Side-chain swaps in a minibinder against a putative HTH-type transcriptional regulator

The target is a putative HTH-type transcriptional regulator from Bacillota.

Target sequence: MYTVKEISKEMGMSEHTIRYYTDRGLVPNVKRDKNGHRVFDEESVNWLTSVKCLRECGMSLDSIKEYEELSILGDSTVEARYEIIAKQRDAAVEQLEEAKRRLEYLNKKVGFYIDIIDKKKPDLMNPNNWPVKPGN

Starting binder sequence: GSSSMSSAEFDAVRERLLELRDKYPGPDQYDELKEEVSKIPASEELQADLQEAMDSLKELLATGDITVDELITHLIDVVDEYEDAQKAAEAAAQ

A model of the two together, with the target as the first chain:
């Protein structure tokens, strides 16, 4: 059995976040000792690890709670749980592709500036140098 | 010890937290709320932990996974835990 402080140190997650997650019902097996302090076992650590990872994937706490409830229901929900995870995987792939497109644009712009600095091209990032100026 | 608070002082912290919940109910008011919480008279240890709680839960507030009401409820739970710990320490010292 572990304390909140021990789990916080092991997982790099604040004690306040762990306590809020347990109060939200995201660690369904959590227990309290005789003094009312939360105590955690290896199953509790697995629940918290799952919450941490799914949050990093962008899932809301409500969605994570739903996913956990499906897990507790057992083998009959395997396909539903797969669909939830696959949806998160697909969203992550799209985010990665968007980041790659942004990087490509910035690399191109950096290249333009290098050429401008080296005097190989005119500074067309300066609007005063545009061939057609706004207005009259 | 040197950082002990009276029951009345704990009650005053809770009452002020509830007032601030009502005054700053939106997540866009987080900075103002955090500043007002920092002004609540409390032991140095309790105040530091209230500030740490706010820092820790800031992202959940920003994403809408926690409301200001829920944040304040959590801060009140922190106050309750400090009072309980202080009472336990005082009982053990007797």
């Amino acid at each position: 059995m572990y304390t909140v402080k021990e789990i916080s140190k092991e997982m790099g997650m604040s004690e306040h976040t762990i306590r809020y997650y347990t109060d939200r019902g995201l660690v369904p097996n959590v227990k309290r000792d005789k003094n009312g302090h939360r105590v955690f076992d290896e199953e509790s650590v697995n629940w918290l690890t799952s919450v941490k990872c799914l949050r990093e994937c962008g899932m809301s706490l409500d969605s994570i709670k739903e996913y956990e409830e499906l897990s507790i229901l057992g083998d009959s929900t395997v396909e539903a749980r797969y669909e939830i995870i696959a949806k998160q995987r697909d969203a992550a792939v799209e985010q990665l592709e968007e980041a790659k497109r942004r990087l490509e644009y910035l690399n191109k712009k950096v290249g333009f500036y290098i050429d401008i600095i080296d005097k190989k091209k005119p500074d067309l990032m300066n609007p005063n140098n545009w061939p057609v100026k706004p207005g009259n | 010890g040197s950082s002990s608070m009276s029951s009345a002082e704990f009650d005053a912290v809770r009452e002020r937290l509830l007032e601030l919940r009502d005054k700053y109910p939106g997540p866009d008011q987080y900075d103002e709320l955090k500043e007002e919480v920092s002004k609540i008279p409390a032991s140095e240890e309790l105040q530091a932990d209230l500030q740490e709680a706010m820092d820790s839960l800031k992202e959940l507030l920003a994403t809408g996974d926690i409301t200001v009401d829920e944040l304040i409820t959590h801060l009140i739970d922190v106050v309750d835990e400090y009072e309980d710990a202080q009472k336990a320490a005082e009982a053990a010292a007797q």

Every structure and binding outcome described here is computed, and none is measured.

1. The first mutant carries D49E, E59V and E81Q, and is expected to be a much weaker binder than the starting design, which remains the incumbent, or best design so far. In the starting binder, Asp49 hydrogen-bonds to target His16, Glu59 grazes target Arg55, and Glu81 has no consistent partner. The mutant cannot be placed reliably on the target. A longer acid at position 49 may misalign the hydrogen bond, but the three swaps cannot be judged separately.

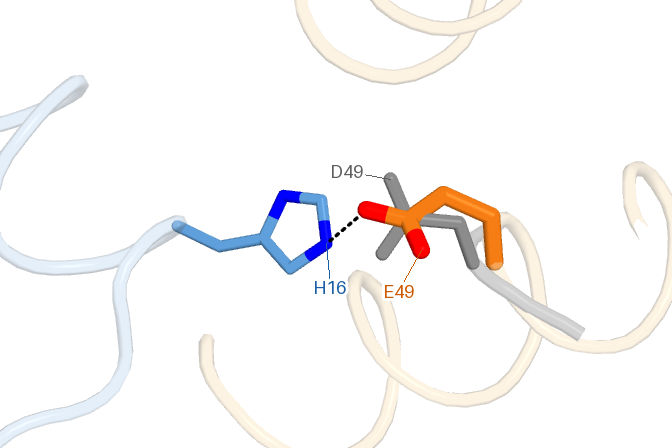
The D49E swap beside target His16, with the old side chain in gray, the new one in orange and the target in blue. In every panel, a dashed line is a polar contact in that particular model; the text counts only contacts that most of the models share.

2. Combining D49K, E70V and H74W is computed to be strongly unfavorable. The incumbent hydrogen-bonds to target His16 from both Asp49 on helix 3 and His74 on helix 4, while its Glu70 brushes target Tyr20. No dependable complex emerges for the mutant. Reversing one charge and introducing a bulky indole could disturb both bonds to the same histidine.

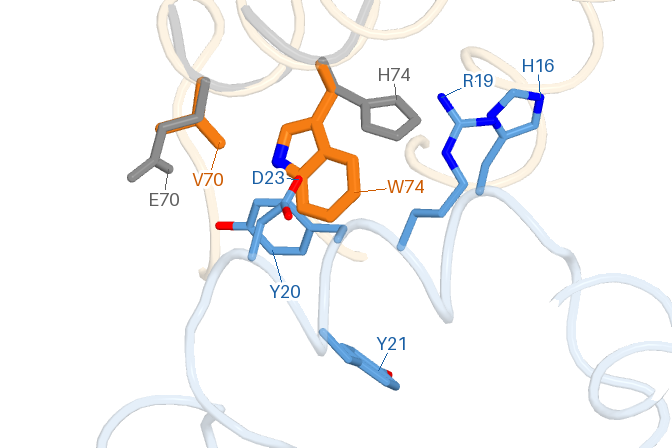
H74W and E70V, overlaid on the incumbent's pose, with target His16, Arg19, Tyr20, Tyr21 and Asp23.

3. For I66V, D77F and E81R, the predicted effect is large and negative. Binder Ile66, in the loop between helices 3 and 4, rests against target Tyr20, and valine would offer that ring less nonpolar surface. Binder Asp77 lies near the similarly charged target Asp23, but any relief from removing it fails to rescue this combination. The mutant's placement is uncertain, including that of its new Arg81.

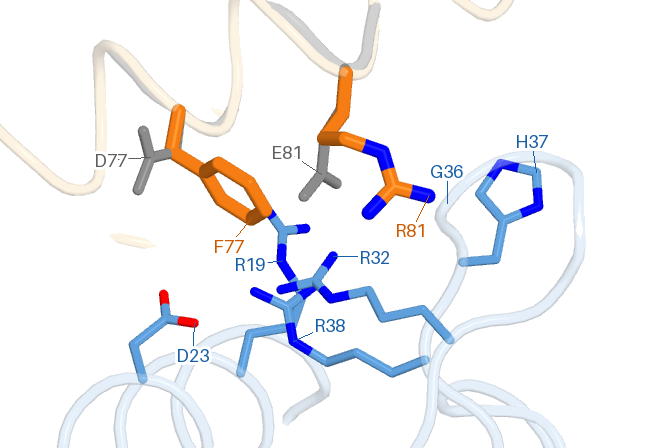
E81R and D77F, overlaid on the incumbent's pose, with target Arg19, Asp23, Arg32, Gly36, His37 and Arg38.

4. With A53D, D65E and V78Q, a far weaker binder is expected. The incumbent's loop residue Asp65 forms a salt bridge with target Arg55, hydrogen-bonds to the backbone of target Leu61 and lies against target Ser60 and Leu61, while its own backbone bonds to target Arg24. Glutamate keeps the charge but may be too long for this arrangement. The other swaps put polar groups near target His16, and without a credible model of the complex the cause stays open.

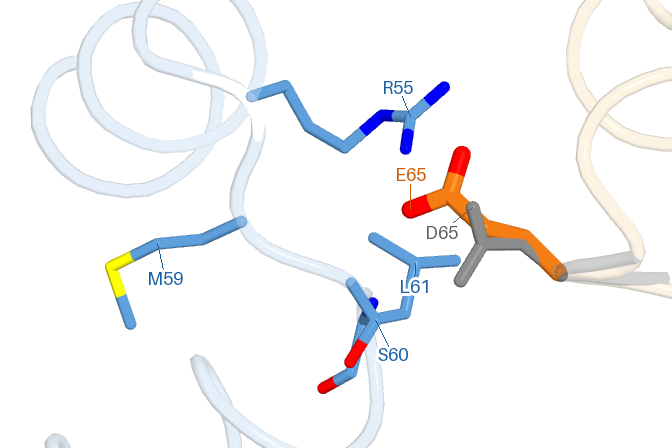
D65E, overlaid on the incumbent's pose, with target Arg55, Met59, Ser60 and Leu61.

5. The swaps V13I, E59D and L60M are computed to be highly unfavorable. Binder Leu60 on helix 3 nestles among target Tyr20, Arg55 and Leu61, whereas Met60 meets target Tyr21 instead. The binder also loses its faint contact from position 59 to target Arg55, although its Leu57 now presses on target Tyr20. Position 13 stays out of the interface. Branched leucine may fill this patch better than flexible methionine does.

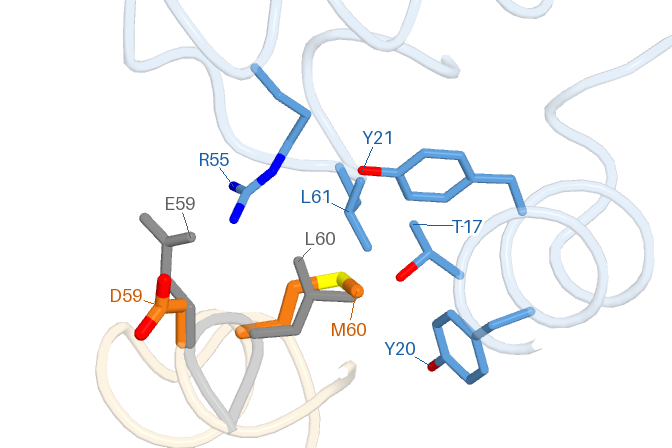
L60M and E59D with target Thr17, Tyr20, Tyr21, Arg55 and Leu61.

6. A mutant bearing E52R, E59L and D77E has a sharply negative predicted effect. Binder Glu52 originally lies against target His16, and binder Glu59 just reaches target Arg55. The swaps remove both acids from helix 3 while keeping a negative charge at position 77, near target Asp23. A poorer charge match is plausible, though the new contacts cannot be established.

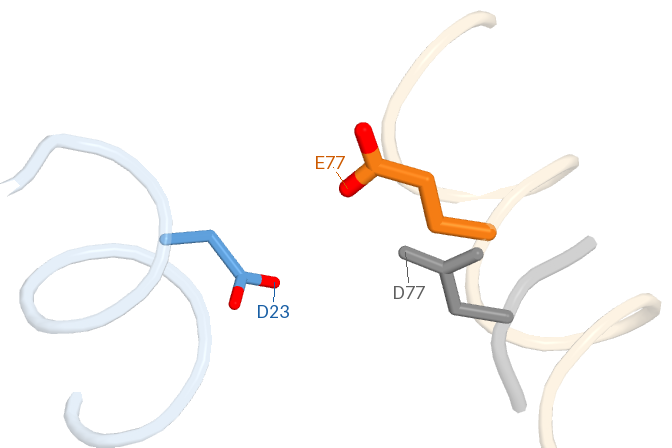
D77E beside target Asp23.

7. Together, E52F, D65Y and V78N are expected to give a much weaker binder. Tyrosine cannot reproduce the salt bridge from binder Asp65 to target Arg55, and its ring may crowd the backbone of target Leu61. The swaps at positions 52 and 78 also alter the surroundings of target His16. The mutant has no trustworthy bound arrangement, so either site could be responsible.

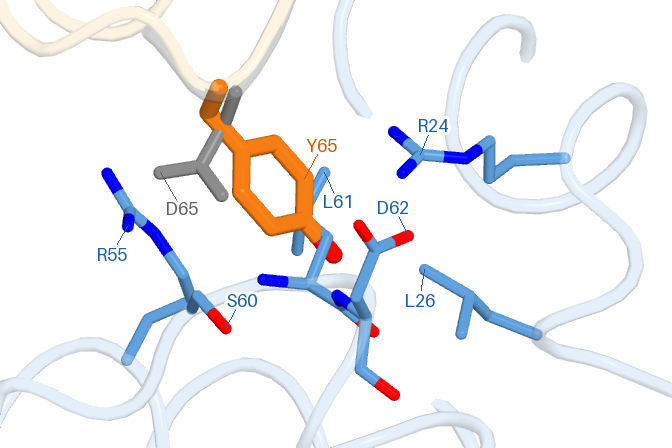
D65Y, overlaid on the incumbent's pose, with target Arg24, Leu26, Arg55, Ser60, Leu61 and Asp62.

8. The predicted effect of L57A, H74Y and D77A is strongly negative. In the incumbent, Leu57 skims target His16, Thr17 and Tyr20, and His74 both leans on and hydrogen-bonds to target His16. Alanine at 57 could leave a gap, while tyrosine at 74 would move the bonding group farther out. The mutant is not reliably docked, despite losing the acid near target Asp23.

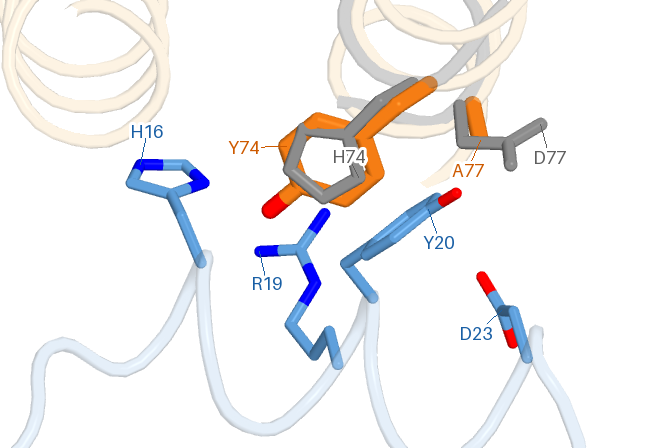
H74Y and D77A, overlaid on the incumbent's pose, with target His16, Arg19, Tyr20 and Asp23.

9. Three swaps on helix 4, D77I, E81Q and A85D, are computed to be very unfavorable. Binder Ile77 makes only glancing contact with target Asp23, ending the close approach of two acids. Binder Gln81 and Asp85, at previously unengaged positions, just reach target His37, and binder Leu57 settles against target Tyr20. These apparently harmless changes do not explain the result.

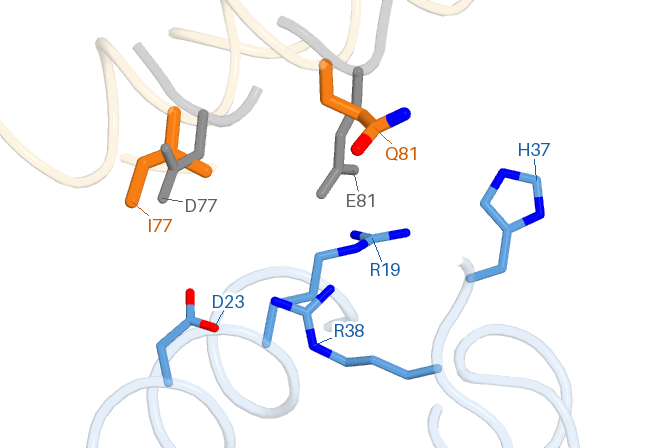
D77I and E81Q with target Arg19, Asp23, His37 and Arg38.

10. The mutant with E32A, I66M and A85D is expected to be a stronger binder, and it becomes the incumbent with all three swaps. Binder Met66 rests on target Tyr20 as isoleucine did, while positions 32 and 85 make no lasting contact. Elsewhere, binder Ser56 and Leu57 close against target His16, and binder Leu60 reaches target Tyr21. In exchange, binder Asp49 and Ser56 lose their hydrogen bonds to target His16 and Ser14, respectively, and binder Glu52 stops packing against that histidine. Methionine may let the binder settle differently around the tyrosine, but its contribution is not isolated.

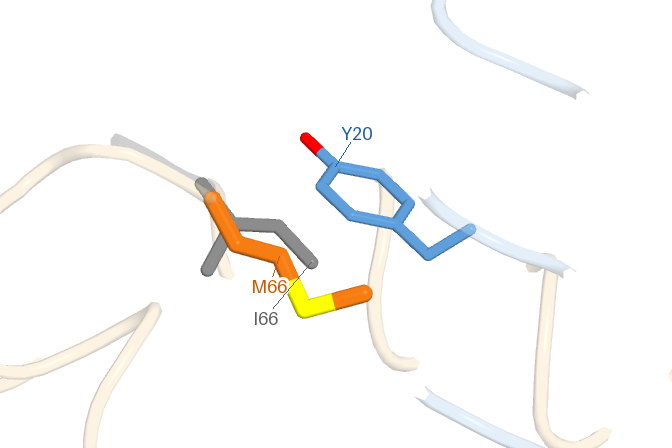
I66M beside target Tyr20.

11. Against the new incumbent, D49Q, D65I and E70F have a large negative predicted effect. Before these swaps, binder Asp49 only grazes target His16, but binder Glu70 lies against target Tyr20 and hydrogen-bonds to it. Binder Asp65 retains its links to target Arg24, Arg55 and Leu61, and its backbone also bonds to target Tyr20. Isoleucine and phenylalanine side chains cannot supply polar bonds, which may be why no clear binding mode appears.

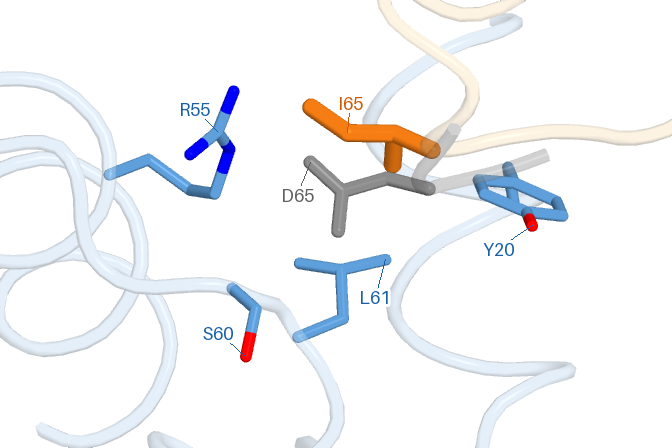
D65I with target Tyr20, Arg55, Ser60 and Leu61.

12. Introducing L60K, D65E and E70L is computed to be heavily unfavorable. The incumbent's Leu60 sits against target Tyr20, Tyr21 and Arg55, where lysine would bring one positive charge close to another. Leucine at 70 forfeits the hydrogen bond to target Tyr20, and the mutant's position is unresolved. Glutamate at 65 again accompanies a predicted loss, suggesting that length matters as well as charge, although it is not tested alone.

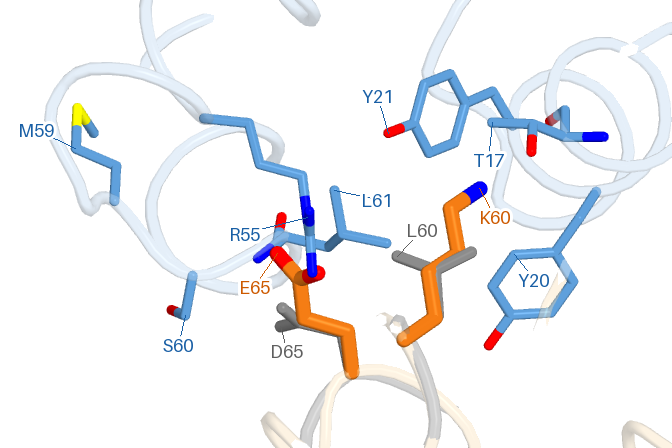
D65E and L60K, overlaid on the incumbent's pose, with target Thr17, Tyr20, Tyr21, Arg55, Met59, Ser60 and Leu61.

13. For A53G, S56D and E81Q, the predicted effect is positive, and all three pass into the incumbent. Where binder Ala53 leaned on target His16, Gly53 hydrogen-bonds to it through the backbone. Binder Asp56 keeps serine's contact with that histidine and adds packing and a hydrogen bond to target Ser14. Binder Asp49 and Glu52 also re-engage target His16, although binder His74 loses its packing against target Arg19. Position 81 merely trades a light touch on target Arg19 for one on His37. Removing a methyl group plausibly lets the histidine approach helix 3, while the new carboxylate suits the target serine's hydroxyl, but the credit cannot be divided.

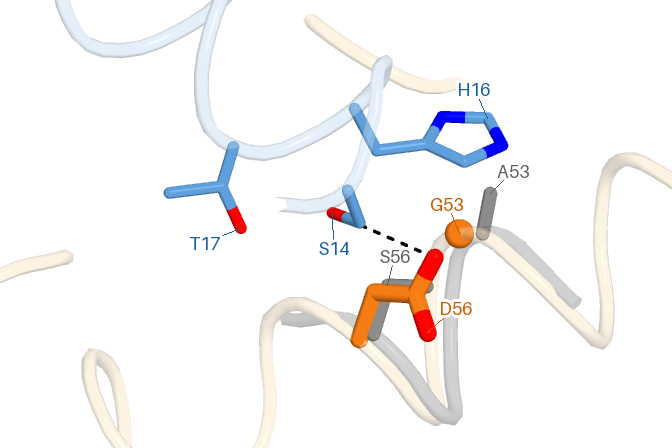
S56D and A53G with target Ser14, His16 and Thr17.

14. A much weaker binder is expected from E52K, D56S and E70R. These swaps remove three engaged binder acids: Glu52 against target His16, Asp56 bonded to target Ser14, and Glu70 bonded to target Tyr20. The mutant finds no convincing placement. Since serine at 56 supports a modelled complex in earlier incumbents, the two charge reversals are the likelier cause.

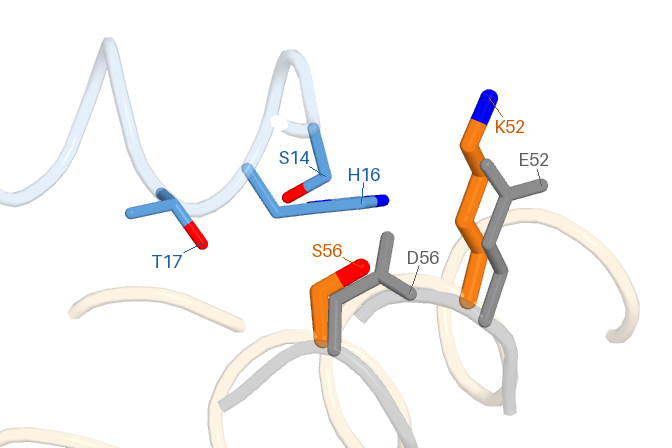
D56S and E52K, overlaid on the incumbent's pose, with target Ser14, His16 and Thr17.

15. The set E52Y, L60K and D77M is computed to be unfavorable by a wide margin. Lysine again replaces the nonpolar binder Leu60, which lies against target Tyr20, and a bulky ring replaces binder Glu52 beside target His16. Either could be disruptive, but the new contacts are undetermined. Removing the charge near target Asp23 once more fails to offset the accompanying swaps.

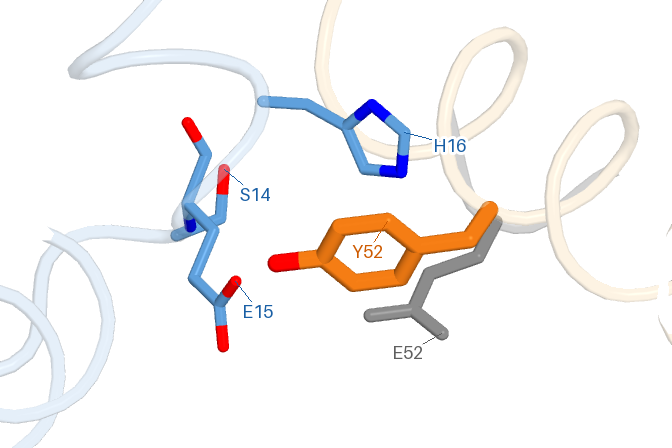
E52Y, overlaid on the incumbent's pose, with target Ser14, Glu15 and His16.

16. With E52G, E59L and M66R, the predicted effect is severely negative. Glycine removes the side chain that binder Glu52 lays against target His16 and may loosen helix 3, while leucine removes an acid near target Arg55. Arginine at 66 replaces a nonpolar partner of target Tyr20 and could be repelled by target Arg24 and Arg55. These remain inferences, as the complex is poorly defined.

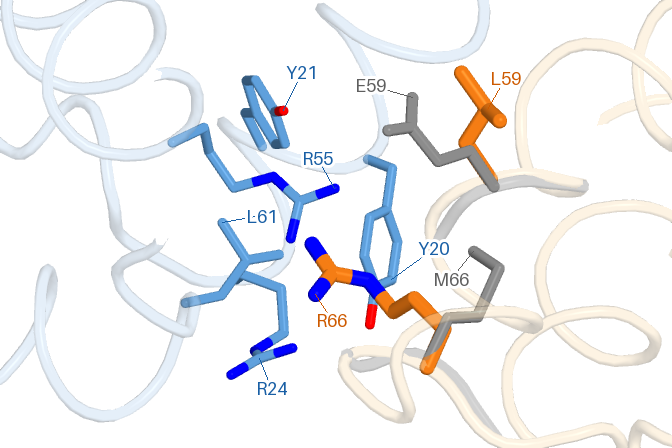
M66R and E59L, overlaid on the incumbent's pose, with target Tyr20, Tyr21, Arg24, Arg55 and Leu61.

17. The mutant carrying D49G, E59Q and L60Q is expected to be a far weaker binder. Binder Asp49 hydrogen-bonds to target His16 through both side chain and backbone, and glycine could preserve only the latter. The glutamines neutralize the acid near target Arg55 and make a hydrophobic partner of target Tyr20 polar. No reliable geometry results, perhaps because both ends of the interface are disturbed.

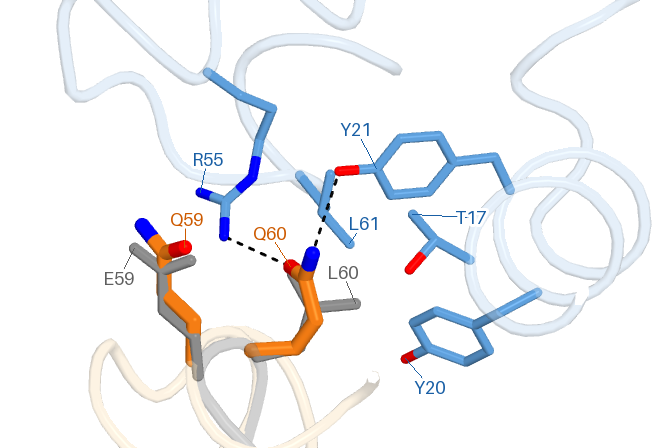
L60Q and E59Q with target Thr17, Tyr20, Tyr21, Arg55 and Leu61.

18. The combination of D49Y, L57I and E59D is computed to be strongly unfavorable. Binder Tyr49 lies against target His16 and hydrogen-bonds to target Glu15 and Arg19, giving up aspartate's bonds to the histidine. Binder Ile57 keeps leucine's contact with target His16, and binder Asp59 gains a salt bridge to target Arg55. The added contacts do not account for the outcome. Lost bonding to the histidine, or the lower helix propensity of isoleucine and aspartate at 57 and 59, may outweigh them.

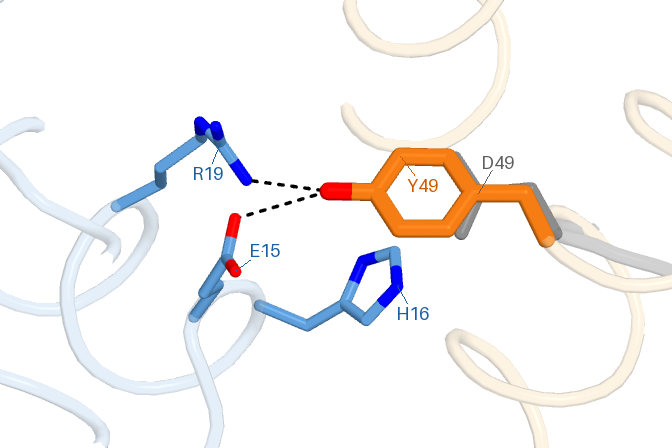
D49Y with target Glu15, His16 and Arg19.

The best design overall is mutant 13, which differs from the start by E32A, A53G, S56D, I66M, E81Q and A85D. It is expected to be a stronger binder than the starting design, and its interface is predicted with confidence.

Final binder sequence: GSSSMSSAEFDAVRERLLELRDKYPGPDQYDALKEEVSKIPASEELQADLQEGMDDLKELLATGDMTVDELITHLIDVVDQYEDDQKAAEAAAQ

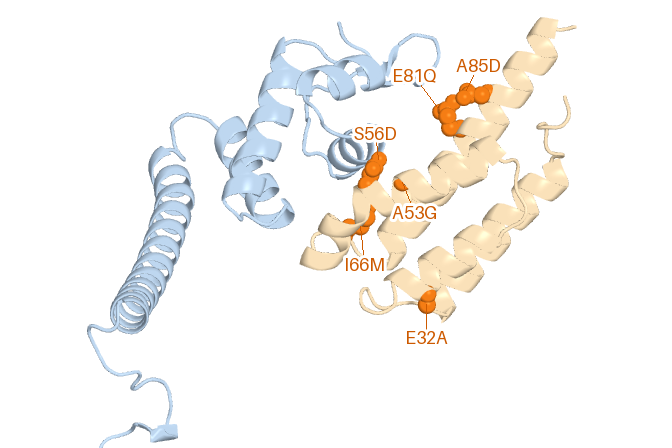
The whole final complex, with the target in pale blue, the binder in pale orange and the side chains that differ from the start as orange spheres.

The predictions favor a binder that surrounds target His16 closely. Binder Asp49, His74 and the backbone of a small residue, Gly53, supply hydrogen bonds, Glu52 and Leu57 supply packing, and the short acid Asp56 extends the grip to target Ser14. Around target Tyr20, they favor nonpolar side chains at binder positions 60 and 66, here leucine and methionine, together with a hydrogen-bonding Glu70. In the binder's loop, they favor aspartate at 65, which pairs with target Arg55 and the backbone of target Leu61 while its own backbone engages target Tyr20 and Arg24.

The predictions disfavor combinations that put positive charge at binder positions 49, 52, 60, 66 or 70, place larger aromatic rings around target His16, or replace binder Leu60 or Asp65. No mutant that replaces binder Asp77 is computed to be favorable either, despite its closeness to target Asp23. Because the swaps always come in groups, these preferences are firmest as an overall pattern: a compact, acidic face around target His16, nonpolar packing against target Tyr20, and a short carboxylate beside target Arg55.